Refining a minibinder against a short chain dehydrogenase

The starting design is a helical minibinder of 67 residues, and modeling finds no settled place for it on its target, a short chain dehydrogenase from Bacillales. All structures and binding outcomes described here come from computation, not experiment.

Target sequence: MDKSIHFEMVEIRPFMMGRDVVFLVTGGTAHIGASATAYVTNDQDVQVEVLALPGHREGPLAAELAETACRTLGRTVAVLAGIHLDQPSRQDIETVVAEAKRKMSQMLDQWNNGQK

Starting binder: NMTFNEILFAFLGVQDAPKNKKSRKKAEKLIKALKALIEANKGDEEEVDQYEYMLSFLEDYLEEYDQ

A model of the two together, with the target as the first chain:
Amino acid sequence: MDKSIHFEMVEIRPFMMGRDVVFLVTGGTAHIGASATAYVTNDQDVQVEVLALPGHREGPLAAELAETACRTLGRTVAVLAGIHLDQPSRQDIETVVAEAKRKMSQMLDQWNNGQK
Amino acid sequence: NMTFNEILFAFLGVQDAPKNKKSRKKAEKLIKALKALIEANKGDEEEVDQYEYMLSFLEDYLEEYDQ
């Protein structure tokens, strides 16, 4: 019986770039699969630009994480996502995506609580 | 006991905060935490470099506030 995907396989690491933040989102045998940059436009909207490499499905996740972080932090955010699972089931993929979203939400909750 | 992530997000908050007594207290507390973390993490140059950058910014911030 194969082991299930473990929570610790997904990691999000933030790095400062001046006032902006870069997030490395890794899981499994990580290598870059997609990148997304979210920023606030002159019209106060958030714009997201996504580059997904051929054969990689991290694009939608990278975009969602970047947009959410940008809206919360009020600054430019870049996400580099590299989540590679060997022959994953549908459930494995859903678990990893859910865990990445949970960890970003947890980090952003730290920001929101610190602002109070 | 602040983690790197907690320090980073607290620092980002001070960068954008208006200068008032609340933000001054946050900066002072963060300076104390950063000094302790720099001492505790001397073996990790990348992490320490980020803490030192934050520390320098906060010290300048307090200097401007007190003027």

Each mutant is made from the running best, initially the starting design, and compared with it. Mutations always refer to the binder.

Mutant 1. For Glu46Phe, the prediction is little or no change in affinity. Position 46 lies in the binder's third helix. The glutamate had no reliably placed contacts, while the new ring rests against target Phe15. Pairing aromatic rings is reasonable chemistry, but here it brings no evident benefit, and the starting design is kept.

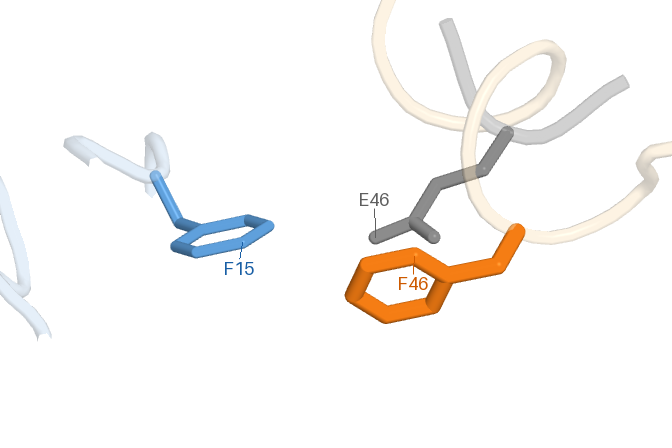
Glu46Phe beside target Phe15, with the old side chain in gray, the new one in orange and target residues in blue. Dashes in these pictures mark polar contacts in a single prediction; the text follows the consensus of the predictions, so the two can differ.

Mutant 2. The modeled complex suggests that Gly13Arg, in the first helix, leaves binding about the same. Where glycine had no defined partner, arginine hydrogen-bonds to the backbone of target Trp111 and lies against Trp111 and Gln115. These contacts are apparently not enough in a binder that starts out poorly seated, and the mutation is set aside.

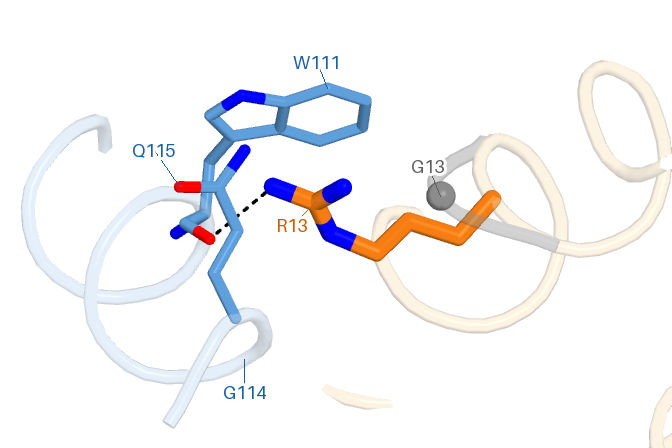
Gly13Arg with target Trp111, Gly114 and Gln115.

Mutant 3. Carrying both Asn5Ile and Phe57Gln, this variant is predicted to be a stronger binder. Neither original residue had a dependable placement. Ile5, in the first helix, now packs against target Pro14 and Met107, nonpolar partners suited to its branched hydrocarbon side chain. Gln57, in the third helix, makes no lasting target contact. The gain cannot be assigned to either mutation alone, and both enter the new running best.

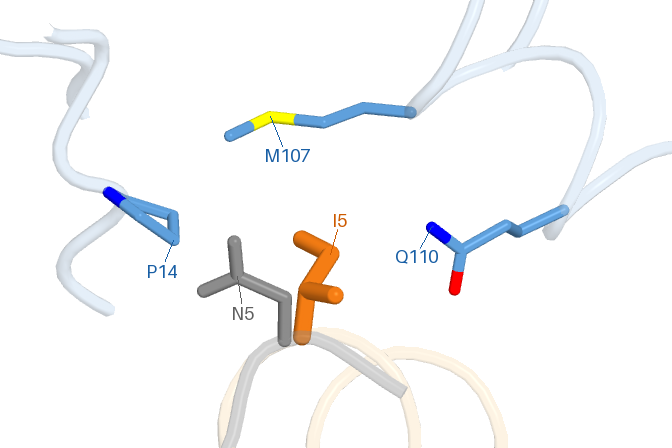
Asn5Ile with target Pro14, Met107 and Gln110.

Mutant 4. The Phe9Met variant is built from this running best and is computed to be much the weaker binder. Phe9, in the first helix, lies against target Leu73, Gln110 and Trp111. With methionine there, the binder has no reliable placement. A flexible chain, though hydrophobic, probably cannot replace the broad, rigid face of the ring. Phe9 stays.

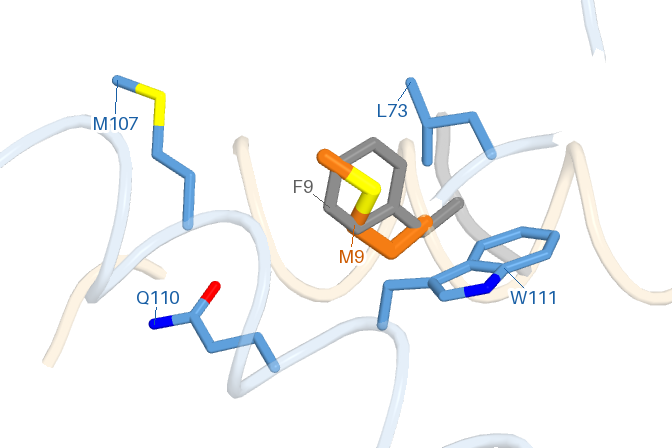
Phe9Met with target Leu73, Met107, Gln110 and Trp111.

Mutant 5. With Glu6Gln in place, the binder is expected to hold the target about as before. Both side chains only graze target Gln110 from the first helix, so the negative charge seems dispensable. Elsewhere, binder Gln15 loses a hydrogen bond to target Arg19, at no apparent cost. The running best is unchanged.

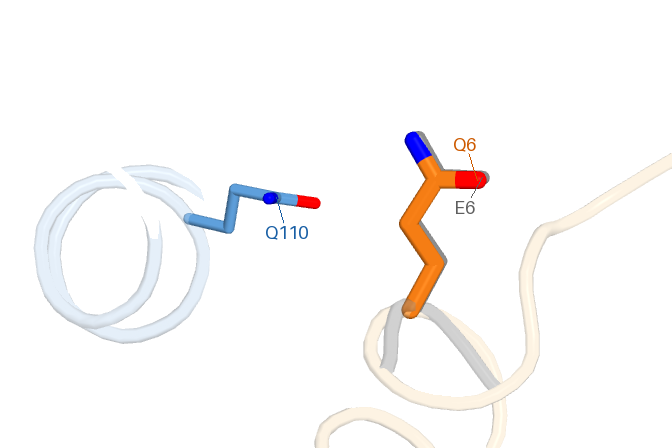
Glu6Gln beside target Gln110.

Mutant 6. For Gln50Tyr, the prediction is a gain in affinity. In the third helix, Gln50 touched target Phe15 and Met16 and hydrogen-bonded to the Met16 backbone. Tyrosine instead packs against target Arg13 and Phe15 and bonds to the backbone of Pro14, offering both a flat ring and a polar tip.

The first helix also shifts its contacts. Binder Ile5 gains target Gln110, Leu8 gains Pro14 and Phe9 gains Met107, while binder Phe4 leaves Pro14, and binder Leu12 and Gln15 lose their interactions with target Arg19. The benefit may therefore come partly from reseating the whole binder. Tyr50 is carried forward.

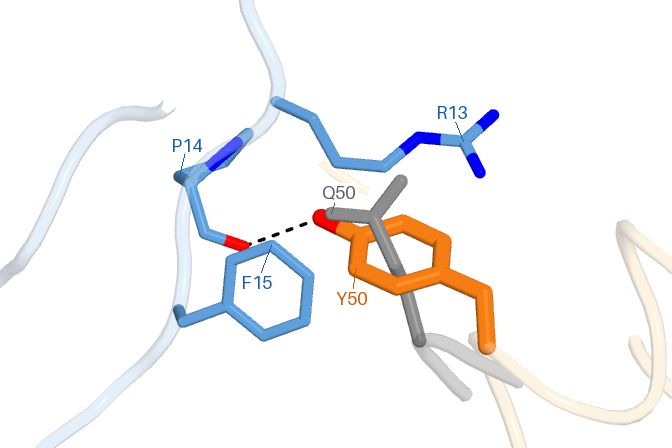
Gln50Tyr with target Arg13, Pro14 and Phe15, the old binder laid onto the new pose.

Mutant 7. Modeling suggests that Phe11Ile with Asp16Trp loosens binding greatly. Both sit in the first helix, where Phe11 packed against target Met16 and Asp16 formed salt bridges with target Arg19 and Arg75. The mutant no longer docks convincingly. Losing the ring, losing the charge or adding tryptophan's bulk could each be responsible, and the pair is discarded.

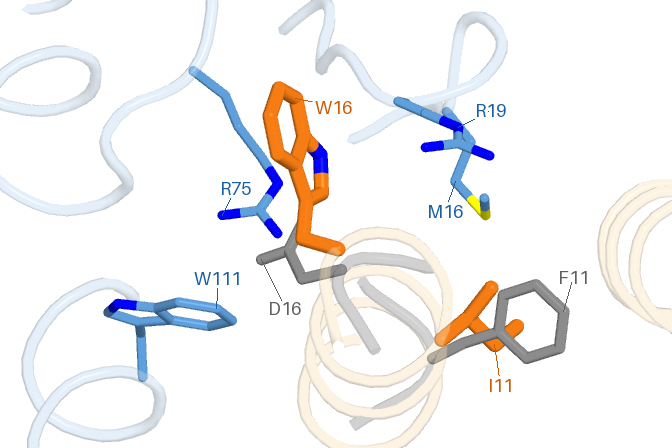
Phe11Ile and Asp16Trp with target Met16, Arg19, Arg75 and Trp111.

Mutant 8. As a variant of the running best, Glu6Ser is a far weaker predicted binder. Glu6 only brushes target Gln110, yet with serine the complex has no dependable arrangement. So slight a contact does not explain the result. Serine favors helices less than glutamate or glutamine does, so it may unsettle the first helix. Glu6 is retained.

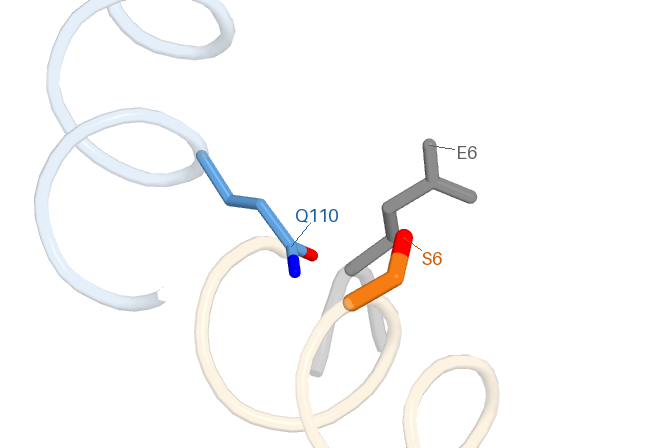
Glu6Ser beside target Gln110.

Mutant 9. The Phe9Asn variant is computed to be much weaker than the running best. Phe9 by now nestles among target Leu73, Met107, Leu108, Gln110 and Trp111, and asparagine leaves the binder without a clear position. A small polar amide is presumably a poor filling for this largely nonpolar site, and it is not kept.

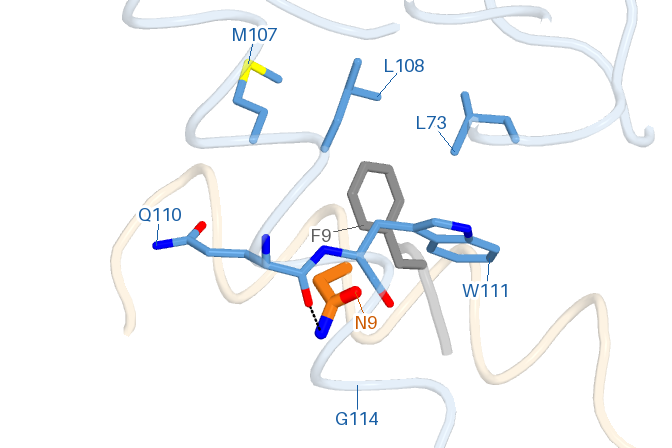
Phe9Asn with target Leu73, Met107, Leu108, Gln110 and Trp111.

Mutant 10. With Phe9Leu in place, the binder is expected to bind far more loosely. Leucine keeps the hydrophobic character, but the ring's packing around target Leu73 and Trp111 gives way to an uncertain placement. Together with the methionine result, this suggests that size and shape matter as well as hydrophobicity. Phe9 remains.

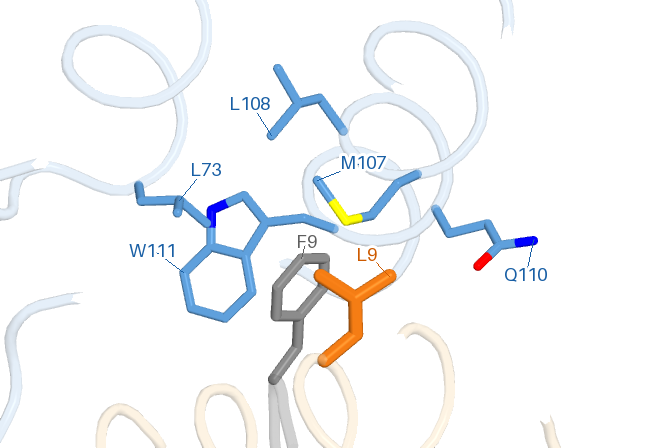
Phe9Leu with target Leu73, Met107, Leu108, Gln110 and Trp111.

Mutant 11. For Gly13Phe, the prediction is a large loss of affinity. Gly13 makes only glancing contact with target Trp111, and with phenylalanine no stable docking emerges. The flexible arginine was tolerated here earlier, so the trouble may be the ring's rigid bulk close to the backbone. The mutation is dropped.

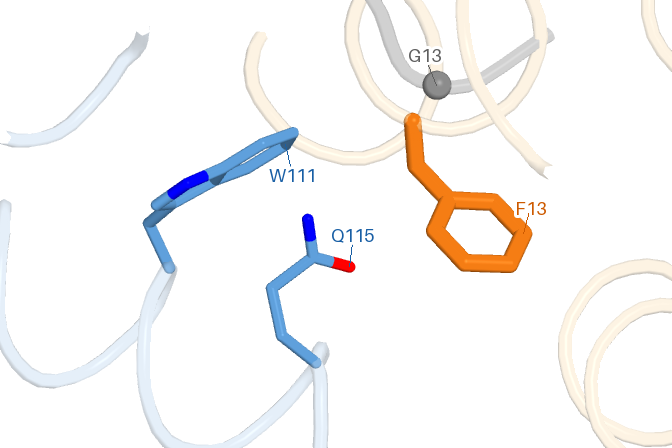
Gly13Phe with target Trp111 and Gln115.

Mutant 12. The model suggests that Glu6Gly loosens binding sharply. Again only a faint contact with target Gln110 is at stake, and again the binder loses its defined position. Glycine is a poor helix former, which fits the explanation offered for serine without proving it. The running best stands.

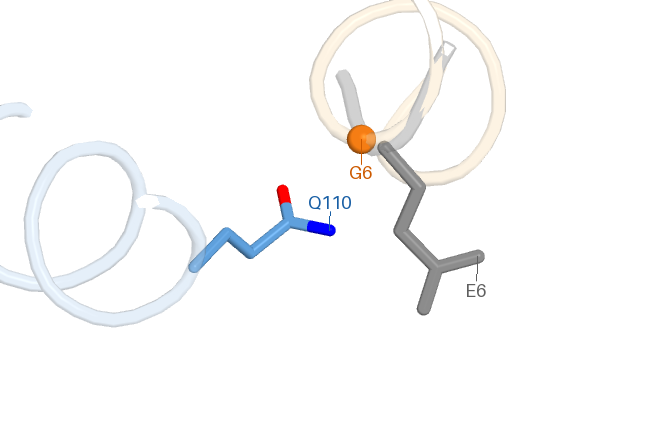
Glu6Gly beside target Gln110.

Mutant 13. As a variant of the running best, Phe9Arg is predicted to be a much weaker binder. Arginine hydrogen-bonds to the backbone of target Trp111 and touches Trp111 and Gly114, but gives up the ring's contacts with Leu73, Met107, Leu108 and Gln110. Binder Phe4 regains target Pro14, while binder Leu12 loses target Val21. A new hydrogen bond seems poor compensation for vacating a hydrophobic site, and the mutant is rejected.

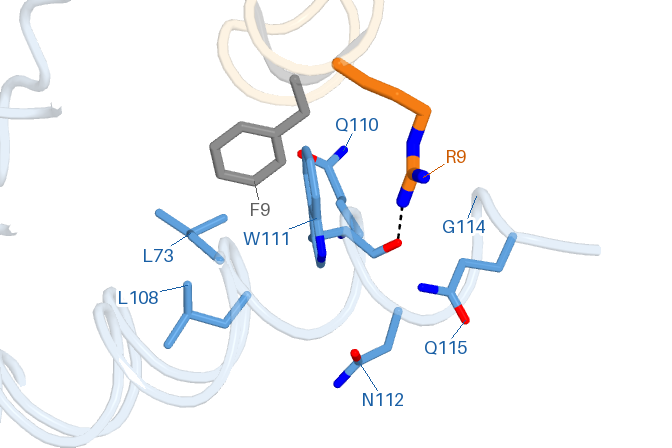
Phe9Arg with target Leu73, Leu108, Gln110, Trp111 and Gly114.

Mutant 14. The Gly13Arg variant, now built from the current running best, is computed to be the stronger binder. Glycine scarcely reached target Trp111, whereas arginine hydrogen-bonds to its backbone and packs against it and target Gln115. These same contacts brought no gain in mutant 2. They probably pay off only once the rest of the binder is well seated. Arg13 joins the running best.

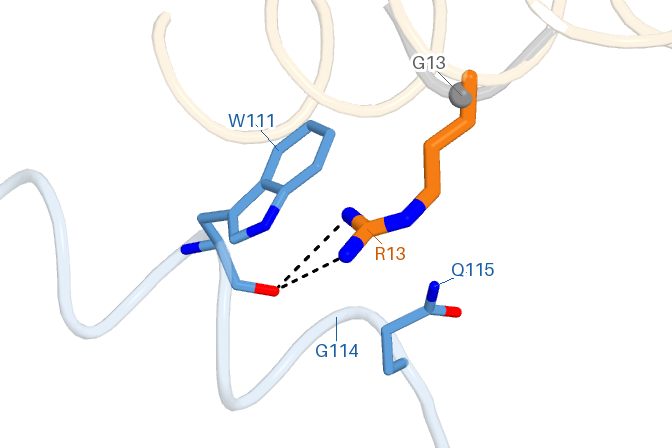
Gly13Arg with target Trp111, Gly114 and Gln115.

Mutant 15. With Tyr53Phe in place, the binder is expected to bind more tightly. Either ring packs against target Phe15 from the third helix, so the hydroxyl appears unnecessary. Nearby, binder Gln57 gains a hydrogen bond to the backbone of target Met16. Removing the hydroxyl may let the helix settle more favorably, although the ring's own contacts do not show why. Phe53 is carried forward.

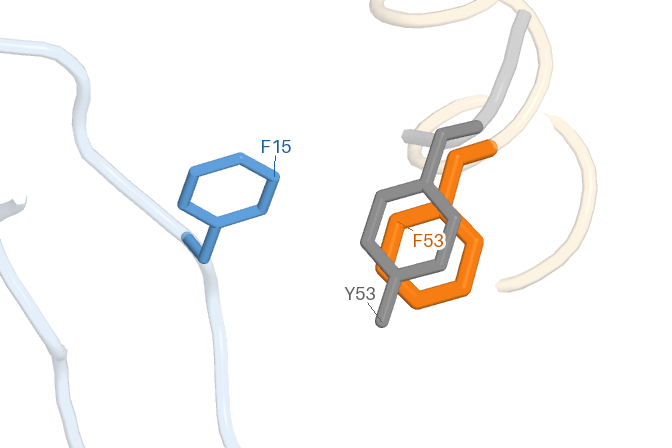
Tyr53Phe beside target Phe15.

Mutant 16. For Glu6Gln with Asp66Lys, the prediction is essentially unchanged affinity. Gln6 turns a passing contact with target Gln110 into a hydrogen bond. Position 66, at the end of the third helix, has no persistent target contact with either charge. The pair offers no net advantage, so neither is adopted.

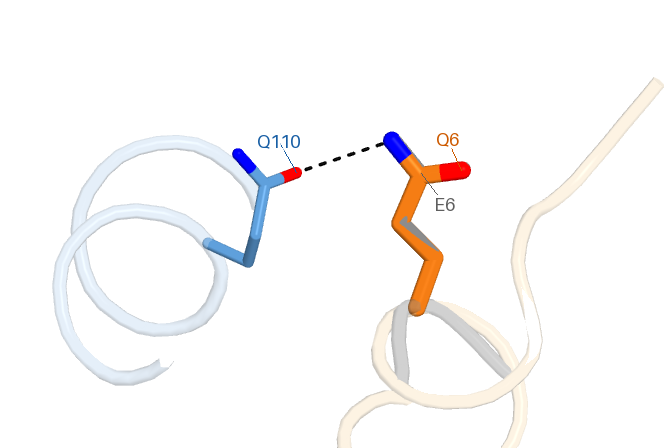
Glu6Gln beside target Gln110.

Mutant 17. The modeled complex suggests that Leu12Ala loosens binding greatly. From the first helix, Leu12 reaches target Met16, Arg19, Val21, Arg75 and Trp111, of which alanine keeps only Trp111. Binder Phe11 and Gln57 also stop packing against target Met16, although binder Met54 gains target Phe15. The short methyl group likely leaves a gap in the interface. Leu12 stays.

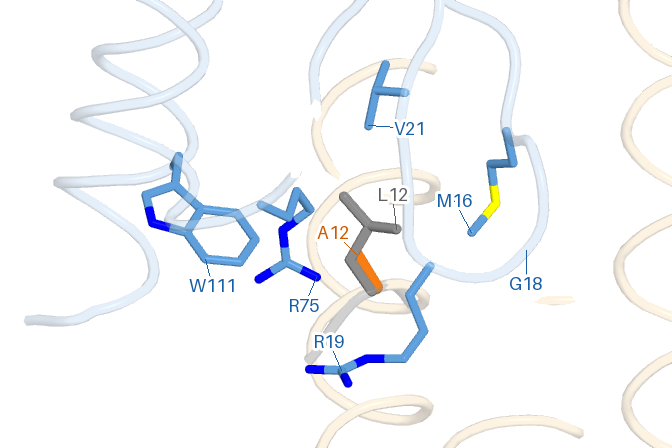
Leu12Ala with target Met16, Arg19, Val21, Arg75 and Trp111.

Mutant 18. As a variant of the running best, the reversion Tyr50Gln is a far weaker predicted binder. Glutamine returns to touching target Met16 and bonding to its backbone, abandoning tyrosine's contacts with target Arg13, Pro14 and Phe15. Binder Phe4 gains target Pro14 and Phe53 gains Met16, but binder Ile5, Leu8 and Phe9 lose target Gln110, Pro14 and Leu108, respectively. This supports the idea that Tyr50 helps position both helices, and it is retained.

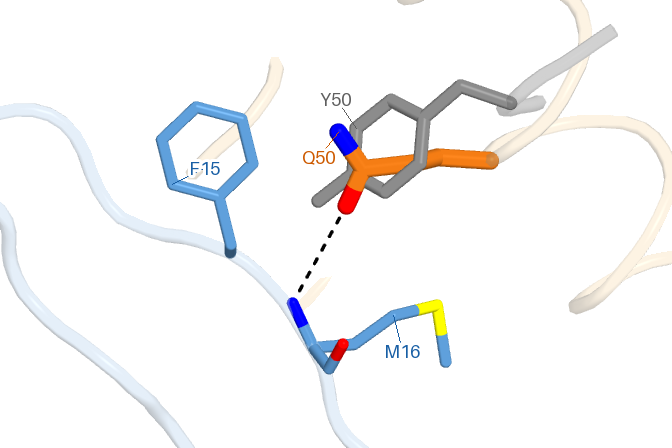
Tyr50Gln with target Phe15 and Met16, the old binder laid onto the new pose.

Mutant 19. The Phe9His variant is computed to be much weaker than the running best. The packing against target Leu73, Met107, Leu108, Gln110 and Trp111 gives way to an unresolved placement. Histidine is aromatic but smaller and more polar, so the site appears to need a ring that is both large and nonpolar. Phe9 is kept.

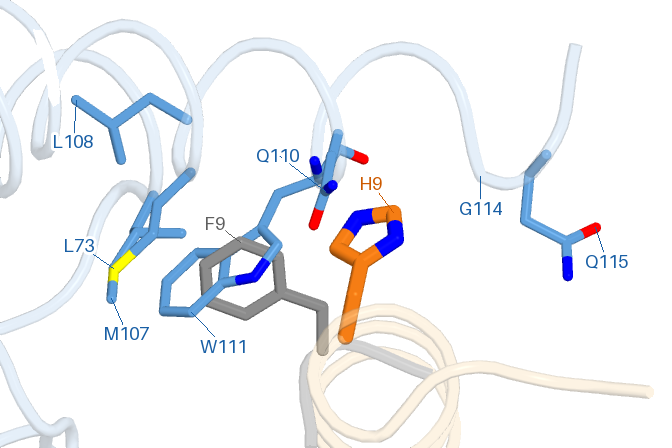
Phe9His with target Leu73, Met107, Leu108, Gln110 and Trp111.

The best design overall is mutant 15, which combines Asn5Ile, Gly13Arg, Gln50Tyr, Tyr53Phe and Phe57Gln. It is predicted to bind far better than the starting design, through a confidently modeled interface.

Final binder: NMTFIEILFAFLRVQDAPKNKKSRKKAEKLIKALKALIEANKGDEEEVDYYEFMLSQLEDYLEEYDQ

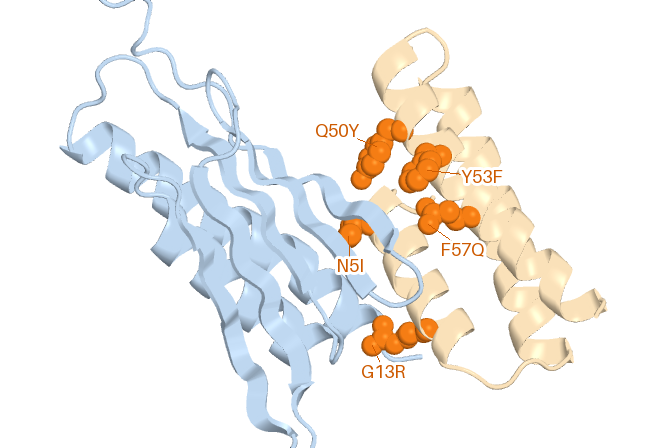
The whole final complex, with the target in pale blue, the binder in pale orange and side chains that differ from the start as orange spheres.

For this target, the predictions favor a hydrophobic first helix built around Phe9, against the target helices bearing Leu73 and Trp111, and a side chain with leucine's reach at position 12. Binder Ile5, Leu8 and Phe11 extend this surface across target Pro14, Met107 and Met16. Polar residues complete it: a flexible arginine at position 13 bonds to the target Trp111 backbone, and binder Asp16 pairs with target Arg75.

On the third helix, the predictions favor tyrosine at position 50 and phenylalanine at 53, both against target Phe15. Binder Met54, Gln57 and Leu58 gather around target Met16, and binder Glu46 and Glu47 form salt bridges with target Arg13, though the individual worth of these contacts is not established.

The predictions argue against every tested replacement of Phe9, against shortening Leu12 or reverting Tyr50, against phenylalanine at position 13, and against combining Phe11Ile with Asp16Trp. At position 6 they favor glutamate or glutamine over serine or glycine, even though that side chain hardly meets the target.